# Mutating a minibinder against a (p)ppGpp synthetase/hydrolase

The surface this binder covers is a patchwork of helices and loops, where acidic and basic side chains lie among aromatic and aliphatic ones. It belongs to the target, bifunctional (p)ppGpp synthetase/guanosine-3',5'-bis(diphosphate) 3'-pyrophosphohydrolase from Actinomycetota, shown here as what may be a single domain. The binder has 66 residues, forming three helices and a C-terminal tail.

Target sequence: MVSEDDLLARADEIAAREHHGQVDKSGAPYIDLLRRVAQRVAEHGGSVEQQAAALLHDVPDDSATTLDDLRAEGMPDTVVDLVAALTKVEGEGYDQAVSRAAADPLARLIKRSDLEEKSDPERLGRLSGPTRQHLETKYRRAFRVLEQAEEEVPV

Starting binder: MEKISLDELFEIFRINARIFDKEEYEILLELVEEQAKYSEQREEYERLIEKIKRKIRDLETGDWDI

Structure prediction before any mutation:
Amino acid sequence: MVSEDDLLARADEIAAREHHGQVDKSGAPYIDLLRRVAQRVAEHGGSVEQQAAALLHDVPDDSATTLDDLRAEGMPDTVVDLVAALTKVEGEGYDQAVSRAAADPLARLIKRSDLEEKSDPERLGRLSGPTRQHLETKYRRAFRVLEQAEEEVPV
Amino acid sequence: MEKISLDELFEIFRINARIFDKEEYEILLELVEEQAKYSEQREEYERLIEKIKRKIRDLETGDWDI
Repeated sequence: MVSEDDLLARADEIAAREHHGQVDKSGAPYIDLLRRVAQRVAEHGGSVEQQAAALLHDVPDDSATTLDDLRAEGMPDTVVDLVAALTKVEGEGYDQAVSRAAADPLARLIKRSDLEEKSDPERLGRLSGPTRQHLETKYRRAFRVLEQAEEEVPV
Repeated sequence: MEKISLDELFEIFRINARIFDKEEYEILLELVEEQAKYSEQREEYERLIEKIKRKIRDLETGDWDI
């Protein structure tokens, strides 16, 4: 029997293990960013499954752990499917991946929360001018994709 | 010469996933590909190779993130 608190605790445990020792280019522990994303998902009314997926969404790209491994470690199909929706597929560029996530209202909420945390002005302000400008341009485009998807497929 | 284990190669990838630049990933890729030639764990080596190649592609195309 798995409670909502047990699901989140287990997802956090997996994410903390897989991102242990990882820092972003500002030197901040990456798990701290993921926990902020999950908290923002909750603040936006996201389900416990969406919060768990937020914690885990970079695991497939940043570690040895596969989607099948997440399932084997007890993540339900609902969570694993959301992580898959947020993971780029072969041949897909960033804008295409954002578009695909945005077409699913459940994944879209997670992606918006992720972008909001990643684009925090305090966080970006710690980067060099060229790096900051690159990310600002990329994130602005991604937000535009999300806004268009919300107009075409409202919640 | 002693080989770095597949587990250690995955750990190098994991710990550096957010901080390696393109050249650093290319060095890691070359090492992993060389060891893959002689390994019975081909499927796992191929997975790691694919992950490194995706990171390199992201760095080349401006799709990278922090």

Nothing here is measured: the structures are computed, and each mutation's effect is inferred from the modelled interface. Every candidate is made from, and compared with, the best design so far. Mutations are always in the binder, and the contact partners named are always the target's.

Candidate 1. What do A17V and R18L do in the loop after helix 1? Binder Ala17 rests against Asp62, while Arg18 forms salt bridges with Asp58 and Asp62, hydrogen-bonds to Tyr30 and touches Asp24. Prediction: The ranking hardly moves, and the starting design stays. Val17 still meets Asp62. Leu18 gives up the salt bridges but lies against Val23, Asp24 and Tyr30, which may compensate.

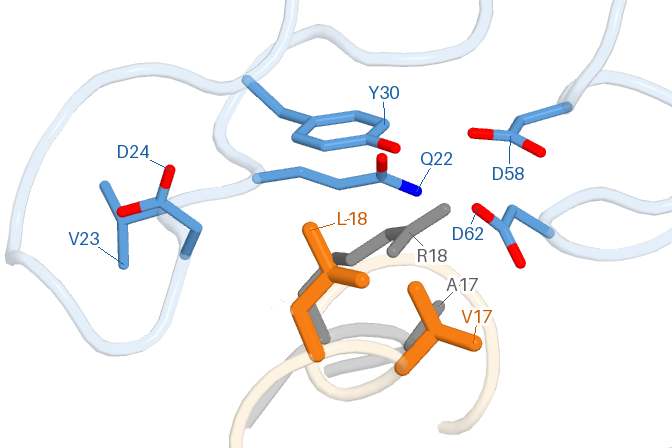
R18L and A17V near target Val23, Asp24, Tyr30, Asp58 and Asp62, with old side chains gray, new ones orange and target residues blue. Throughout, dashed lines are the polar contacts of just the one model drawn; a bond that most other predictions lack is treated as absent in the text.

Candidate 2. How does the same loop take R18V with I19H? Beside Arg18 and its salt bridges, binder Ile19 contacts Val23 and Asp24. Prediction: The modelled interface deteriorates. Val18 only grazes the target and His19 finds no lasting partner, so either loss could be responsible.

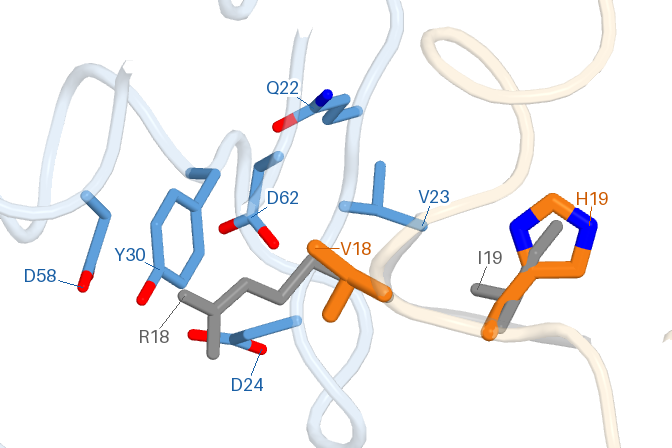
R18V and I19H near target Val23, Asp24, Tyr30, Asp58 and Asp62.

Candidate 3. What follows from I15H with W64V? Binder Ile15, in helix 1, touches Gly21. In the tail, Trp64 lies against Thr131, His134 and Leu135 and hydrogen-bonds to His134. Prediction: This candidate ranks far lower. His15 barely reaches the target, and Val64 keeps only a backbone hydrogen bond to Lys138. Losing the broad indole ring is a likely cause, though the pair does not isolate it.

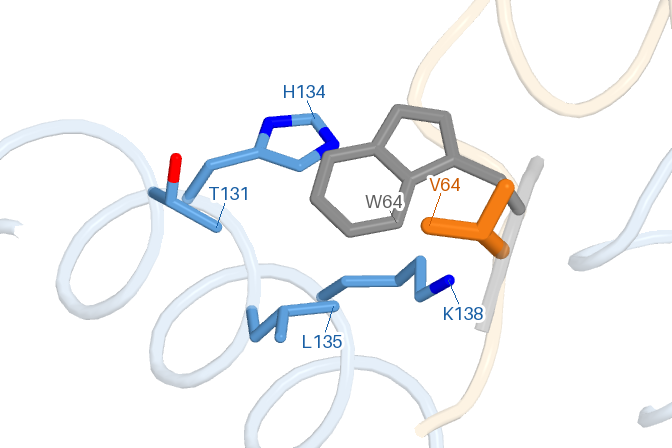
W64V near target Thr131, His134, Leu135 and Lys138.

Candidate 4. What happens at the tail's tip with I66A? Binder Ile66 contacts Lys25, Arg123, Leu127 and Leu135, and its backbone hydrogen-bonds to Arg123. Prediction: The modelled interface improves, and I66A is carried forward. Ala66 keeps only the backbone bond, but binder Arg18, Trp64 and Asp65 all gain contact with Lys25. Removing a rigid, branched side chain may let the tail settle differently.

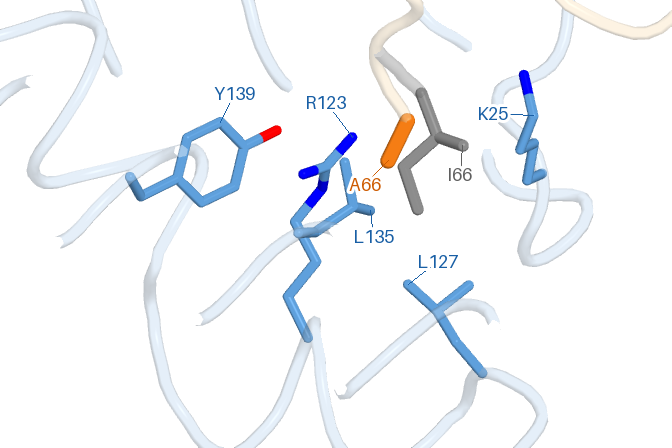
I66A near target Lys25, Arg123, Leu127 and Leu135.

Candidate 5. Does E50I matter in helix 3? Binder Glu50 sits near the like-charged Glu90. Prediction: The ranking is about the same, so the mutation is not kept. Ile50 has no steady partner, and any repulsion it removes is probably weak.

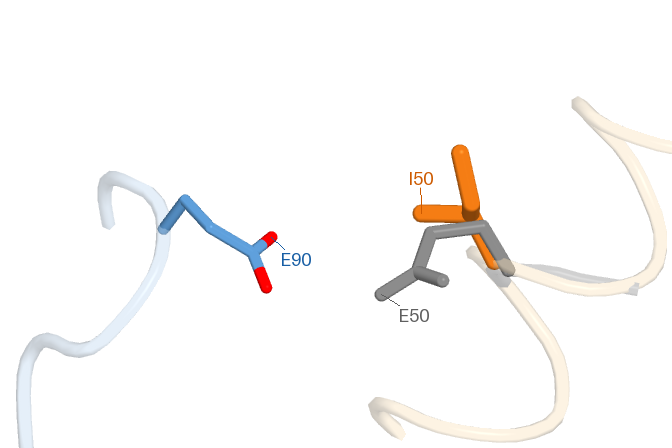
E50I near target Glu90.

Candidate 6. How does R18L fare alongside D63E? Binder Arg18 bridges to Asp58 and Asp62. In the tail, Asp63 pairs with Lys88, touches Tyr94 and hydrogen-bonds to its backbone. Prediction: The pair comes out behind. Leu18 loses the salt bridges, while Glu63 retains the aspartate's contacts. Since R18L also appears in the neutral candidate 1, the longer acid may share the blame, but the contacts cannot settle this.

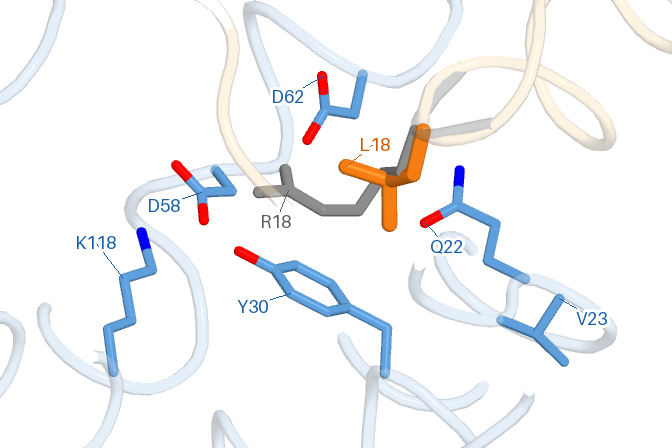
R18L near target Tyr30, Asp58, Asp62 and Lys118.

Candidate 7. What does W64S do by itself? Binder Trp64 now touches Lys25 as well as Thr131, His134 and Leu135. Prediction: It is expected to give a weaker binder. Ser64 keeps just the backbone bond to Lys138, and binder Asp63 loses its salt bridge to Lys88. Like valine, serine seems too small to cover this patch and steady the tail.

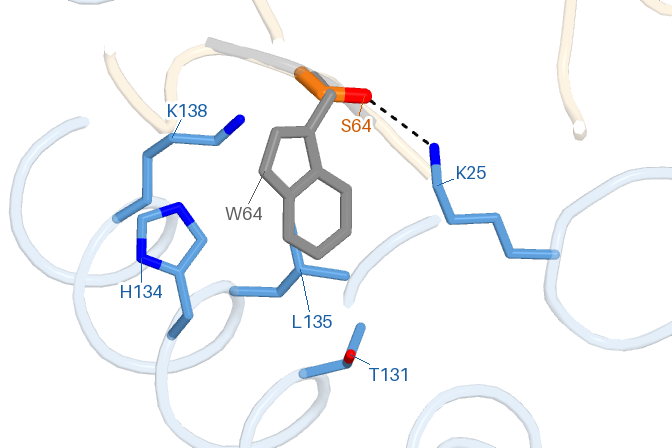
W64S near target Lys25, Thr131, His134, Leu135 and Lys138.

Candidate 8. What about D65M, next along the tail? Binder Asp65 forms a salt bridge with Lys118 and hydrogen bonds with Tyr139 and, through its backbone, Lys25. Prediction: The mutation is predicted to impair binding. Met65 lies against Tyr94, Lys118 and Tyr139, but this packing apparently cannot replace the carboxylate's polar bonds.

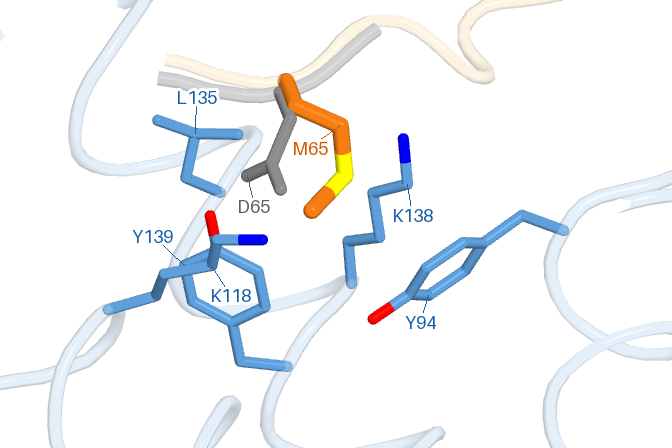
D65M near target Tyr94, Lys118 and Tyr139.

Candidate 9. How does the tip respond to A66M? Binder Ala66 offers only its backbone bond to Arg123. Prediction: The two rank about level, and alanine stays. Met66 reaches Asp24, Arg123, Leu127 and Leu135 to no net benefit. Because this long, flexible side chain is tolerated, isoleucine's drawback may be shape more than size.

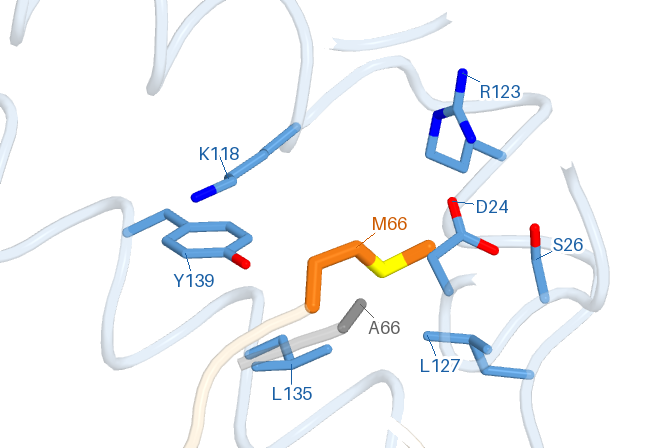
A66M near target Asp24, Arg123, Leu127 and Leu135.

Candidate 10. What is the effect of K55R in helix 3? Binder Lys55 forms a salt bridge with Asp62. Prediction: The candidate ranks higher and becomes the best design so far. Arg55 keeps the bridge and adds a hydrogen bond to the backbone of Asp61, plausibly because its guanidinium group can serve several acceptors at once.

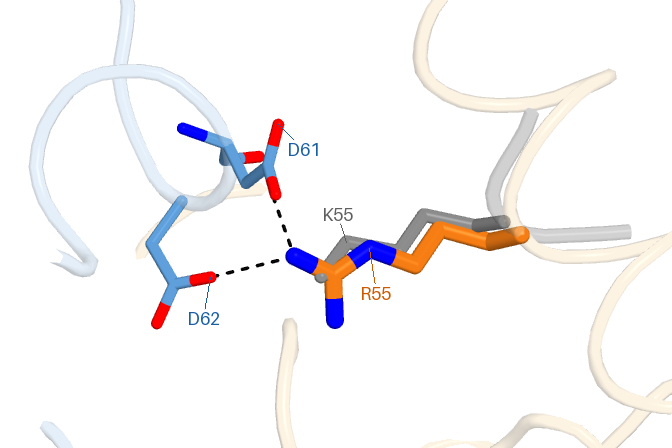
K55R near target Asp61 and Asp62.

Candidate 11. What does D63N change? Binder Asp63 pairs with Lys88 and hydrogen-bonds to the Tyr94 backbone, while its own backbone bonds to Lys138. Prediction: The modelled interface deteriorates. Asn63 still touches Tyr94 but loses all those polar links. The amide is close to aspartate in size, which points to the missing charge.

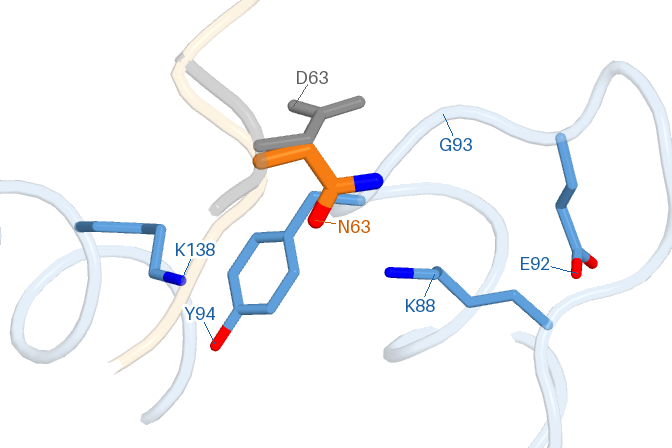
D63N near target Lys88, Tyr94 and Lys138.

Candidate 12. Does K53R make a difference? Binder Lys53, in helix 3, has no regular contact with the target. Prediction: Little changes, and lysine stays. Arg53 has no partner either, so this position seems to lie outside the interface.

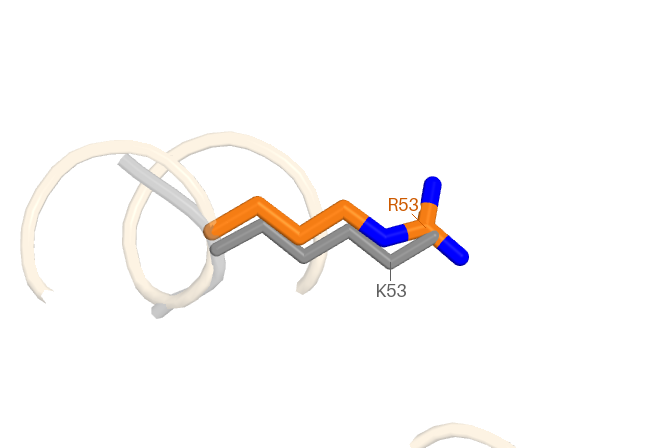
K53R, with no target residue close enough to be drawn.

Candidate 13. And R57K, one helical turn along? Binder Arg57 just brushes Glu90. Prediction: The result is much the same, and arginine stays. Lys57 makes no steady contact, suggesting that the glancing one contributes little.

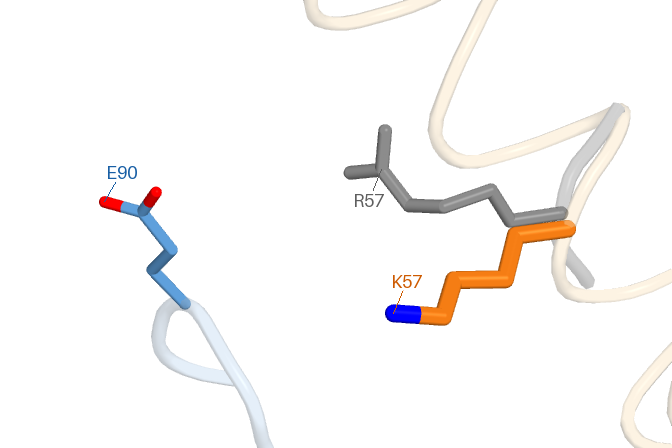
R57K near target Glu90.

Candidate 14. How does D63A compare? Binder Asp63 links the tail to Lys88, Tyr94 and Lys138. Prediction: It ranks lower. Ala63 retains only the backbone bond to Lys138. As with asparagine, binder Asp65 also stops packing against Tyr139, so Asp63 may help position its neighbours.

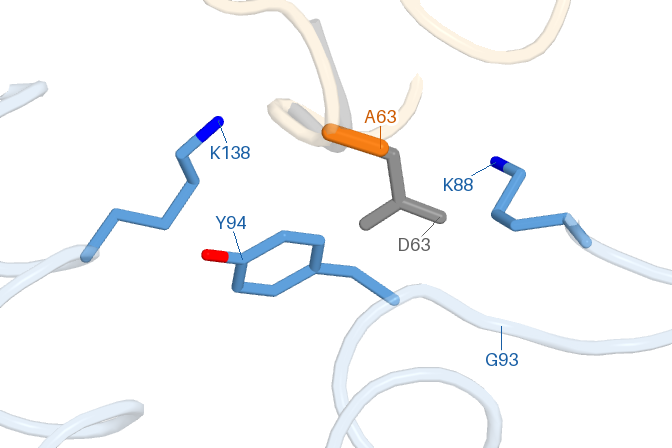
D63A near target Lys88, Tyr94 and Lys138.

Candidate 15. What comes of Q35N with D58E? Binder Gln35, in helix 2, has no steady target contact, while the binder's own Asp58, in helix 3, pairs with Lys88. Prediction: There is no clear shift, and neither mutation is kept. Asn35 also lacks a partner and Glu58 preserves the salt bridge, so either acid appears to reach.

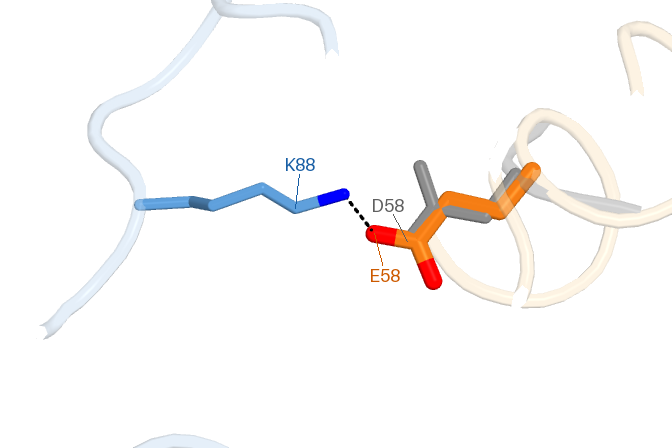
D58E near target Lys88.

Candidate 16. What do F10W and L59Y do together? Binder Phe10, in helix 1, rests on Ala64, and Leu59, in helix 3, has no lasting target contact. Prediction: The pair comes out ahead, and both are carried forward. Trp10 covers Ser63 as well as Ala64, and Tyr59 hydrogen-bonds to Lys25, although binder Trp64 loses touch with Leu135. The wider ring, the new hydroxyl or both could explain the gain.

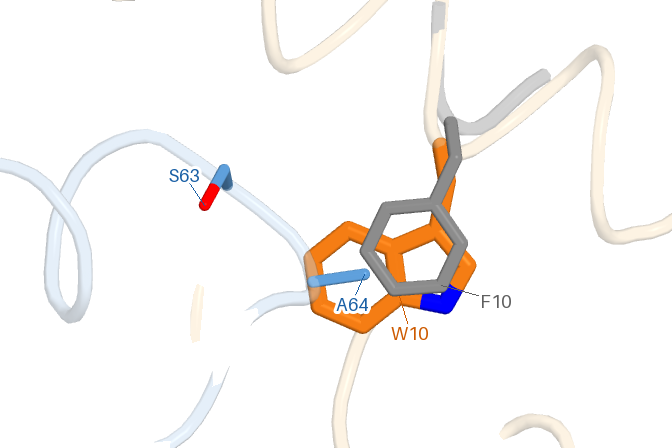
F10W near target Ser63 and Ala64.

Candidate 17. How does R47K play out in helix 3? Binder Arg47 touches Ala64 and hydrogen-bonds to its backbone. Prediction: The ranking holds roughly steady, and arginine stays. Lys47 loses both contacts, which suggests that they count for little.

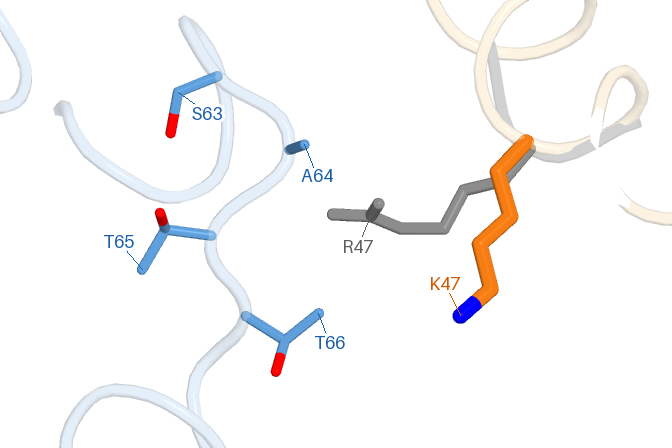
R47K near target Ser63, Ala64, Thr65 and Thr66.

Candidate 18. What does R55Y do? Binder Arg55 bonds to the Asp61 backbone and forms a salt bridge with Asp62. Prediction: It is expected to weaken binding. Tyr55 hydrogen-bonds to both residues but is uncharged, so arginine's advantage probably lies in combining that reach with a positive charge.

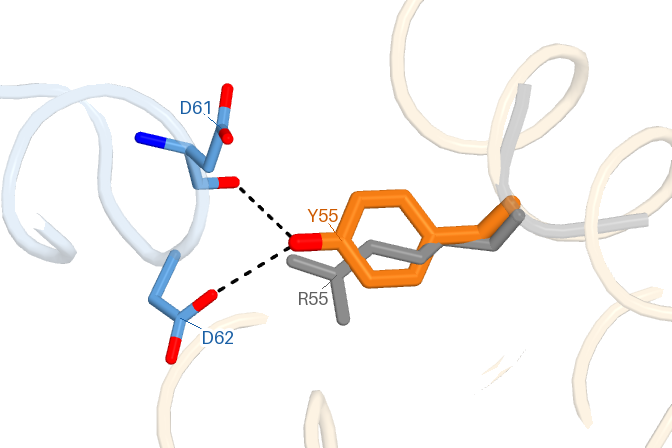
R55Y near target Asp61 and Asp62.

The best design overall is candidate 16, which carries F10W, K55R, L59Y and I66A. It ranks far above the starting design, and its interface is predicted with confidence.

Final binder: MEKISLDELWEIFRINARIFDKEEYEILLELVEEQAKYSEQREEYERLIEKIKRRIRDYETGDWDA

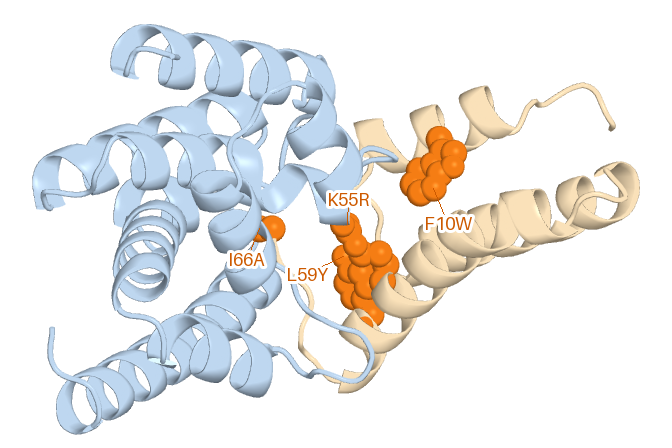
The whole final complex, with the target pale blue, the binder pale orange and side chains that differ from the start as orange spheres.

What does this target want from a binder? The predictions favor a tail with aspartate at 63 beside target Tyr94, tryptophan at 64 against target Thr131 and His134, and aspartate at 65 facing target Lys118, Lys138 and Tyr139. At the tail's tip, alanine or methionine is preferred to isoleucine.

On the target's acidic stretch around Asp61 and Asp62, the predictions favor arginine at binder position 55. Trp10 and Tyr59 help as a pair. Binder Arg18 and Ile19 are reasonable to keep, although neither is tested alone and leucine at 18 is tolerated alongside Val17. Binder positions 47, 50, 53 and 57 are indifferent to the substitutions tried.

The changes to avoid, by these predictions, are shrinking Trp64 and removing the charge at binder positions 55, 63 or 65. Extra contacts alone do not ensure a higher rank, and the side chains that fare best generally match the charge and shape of the surface they face.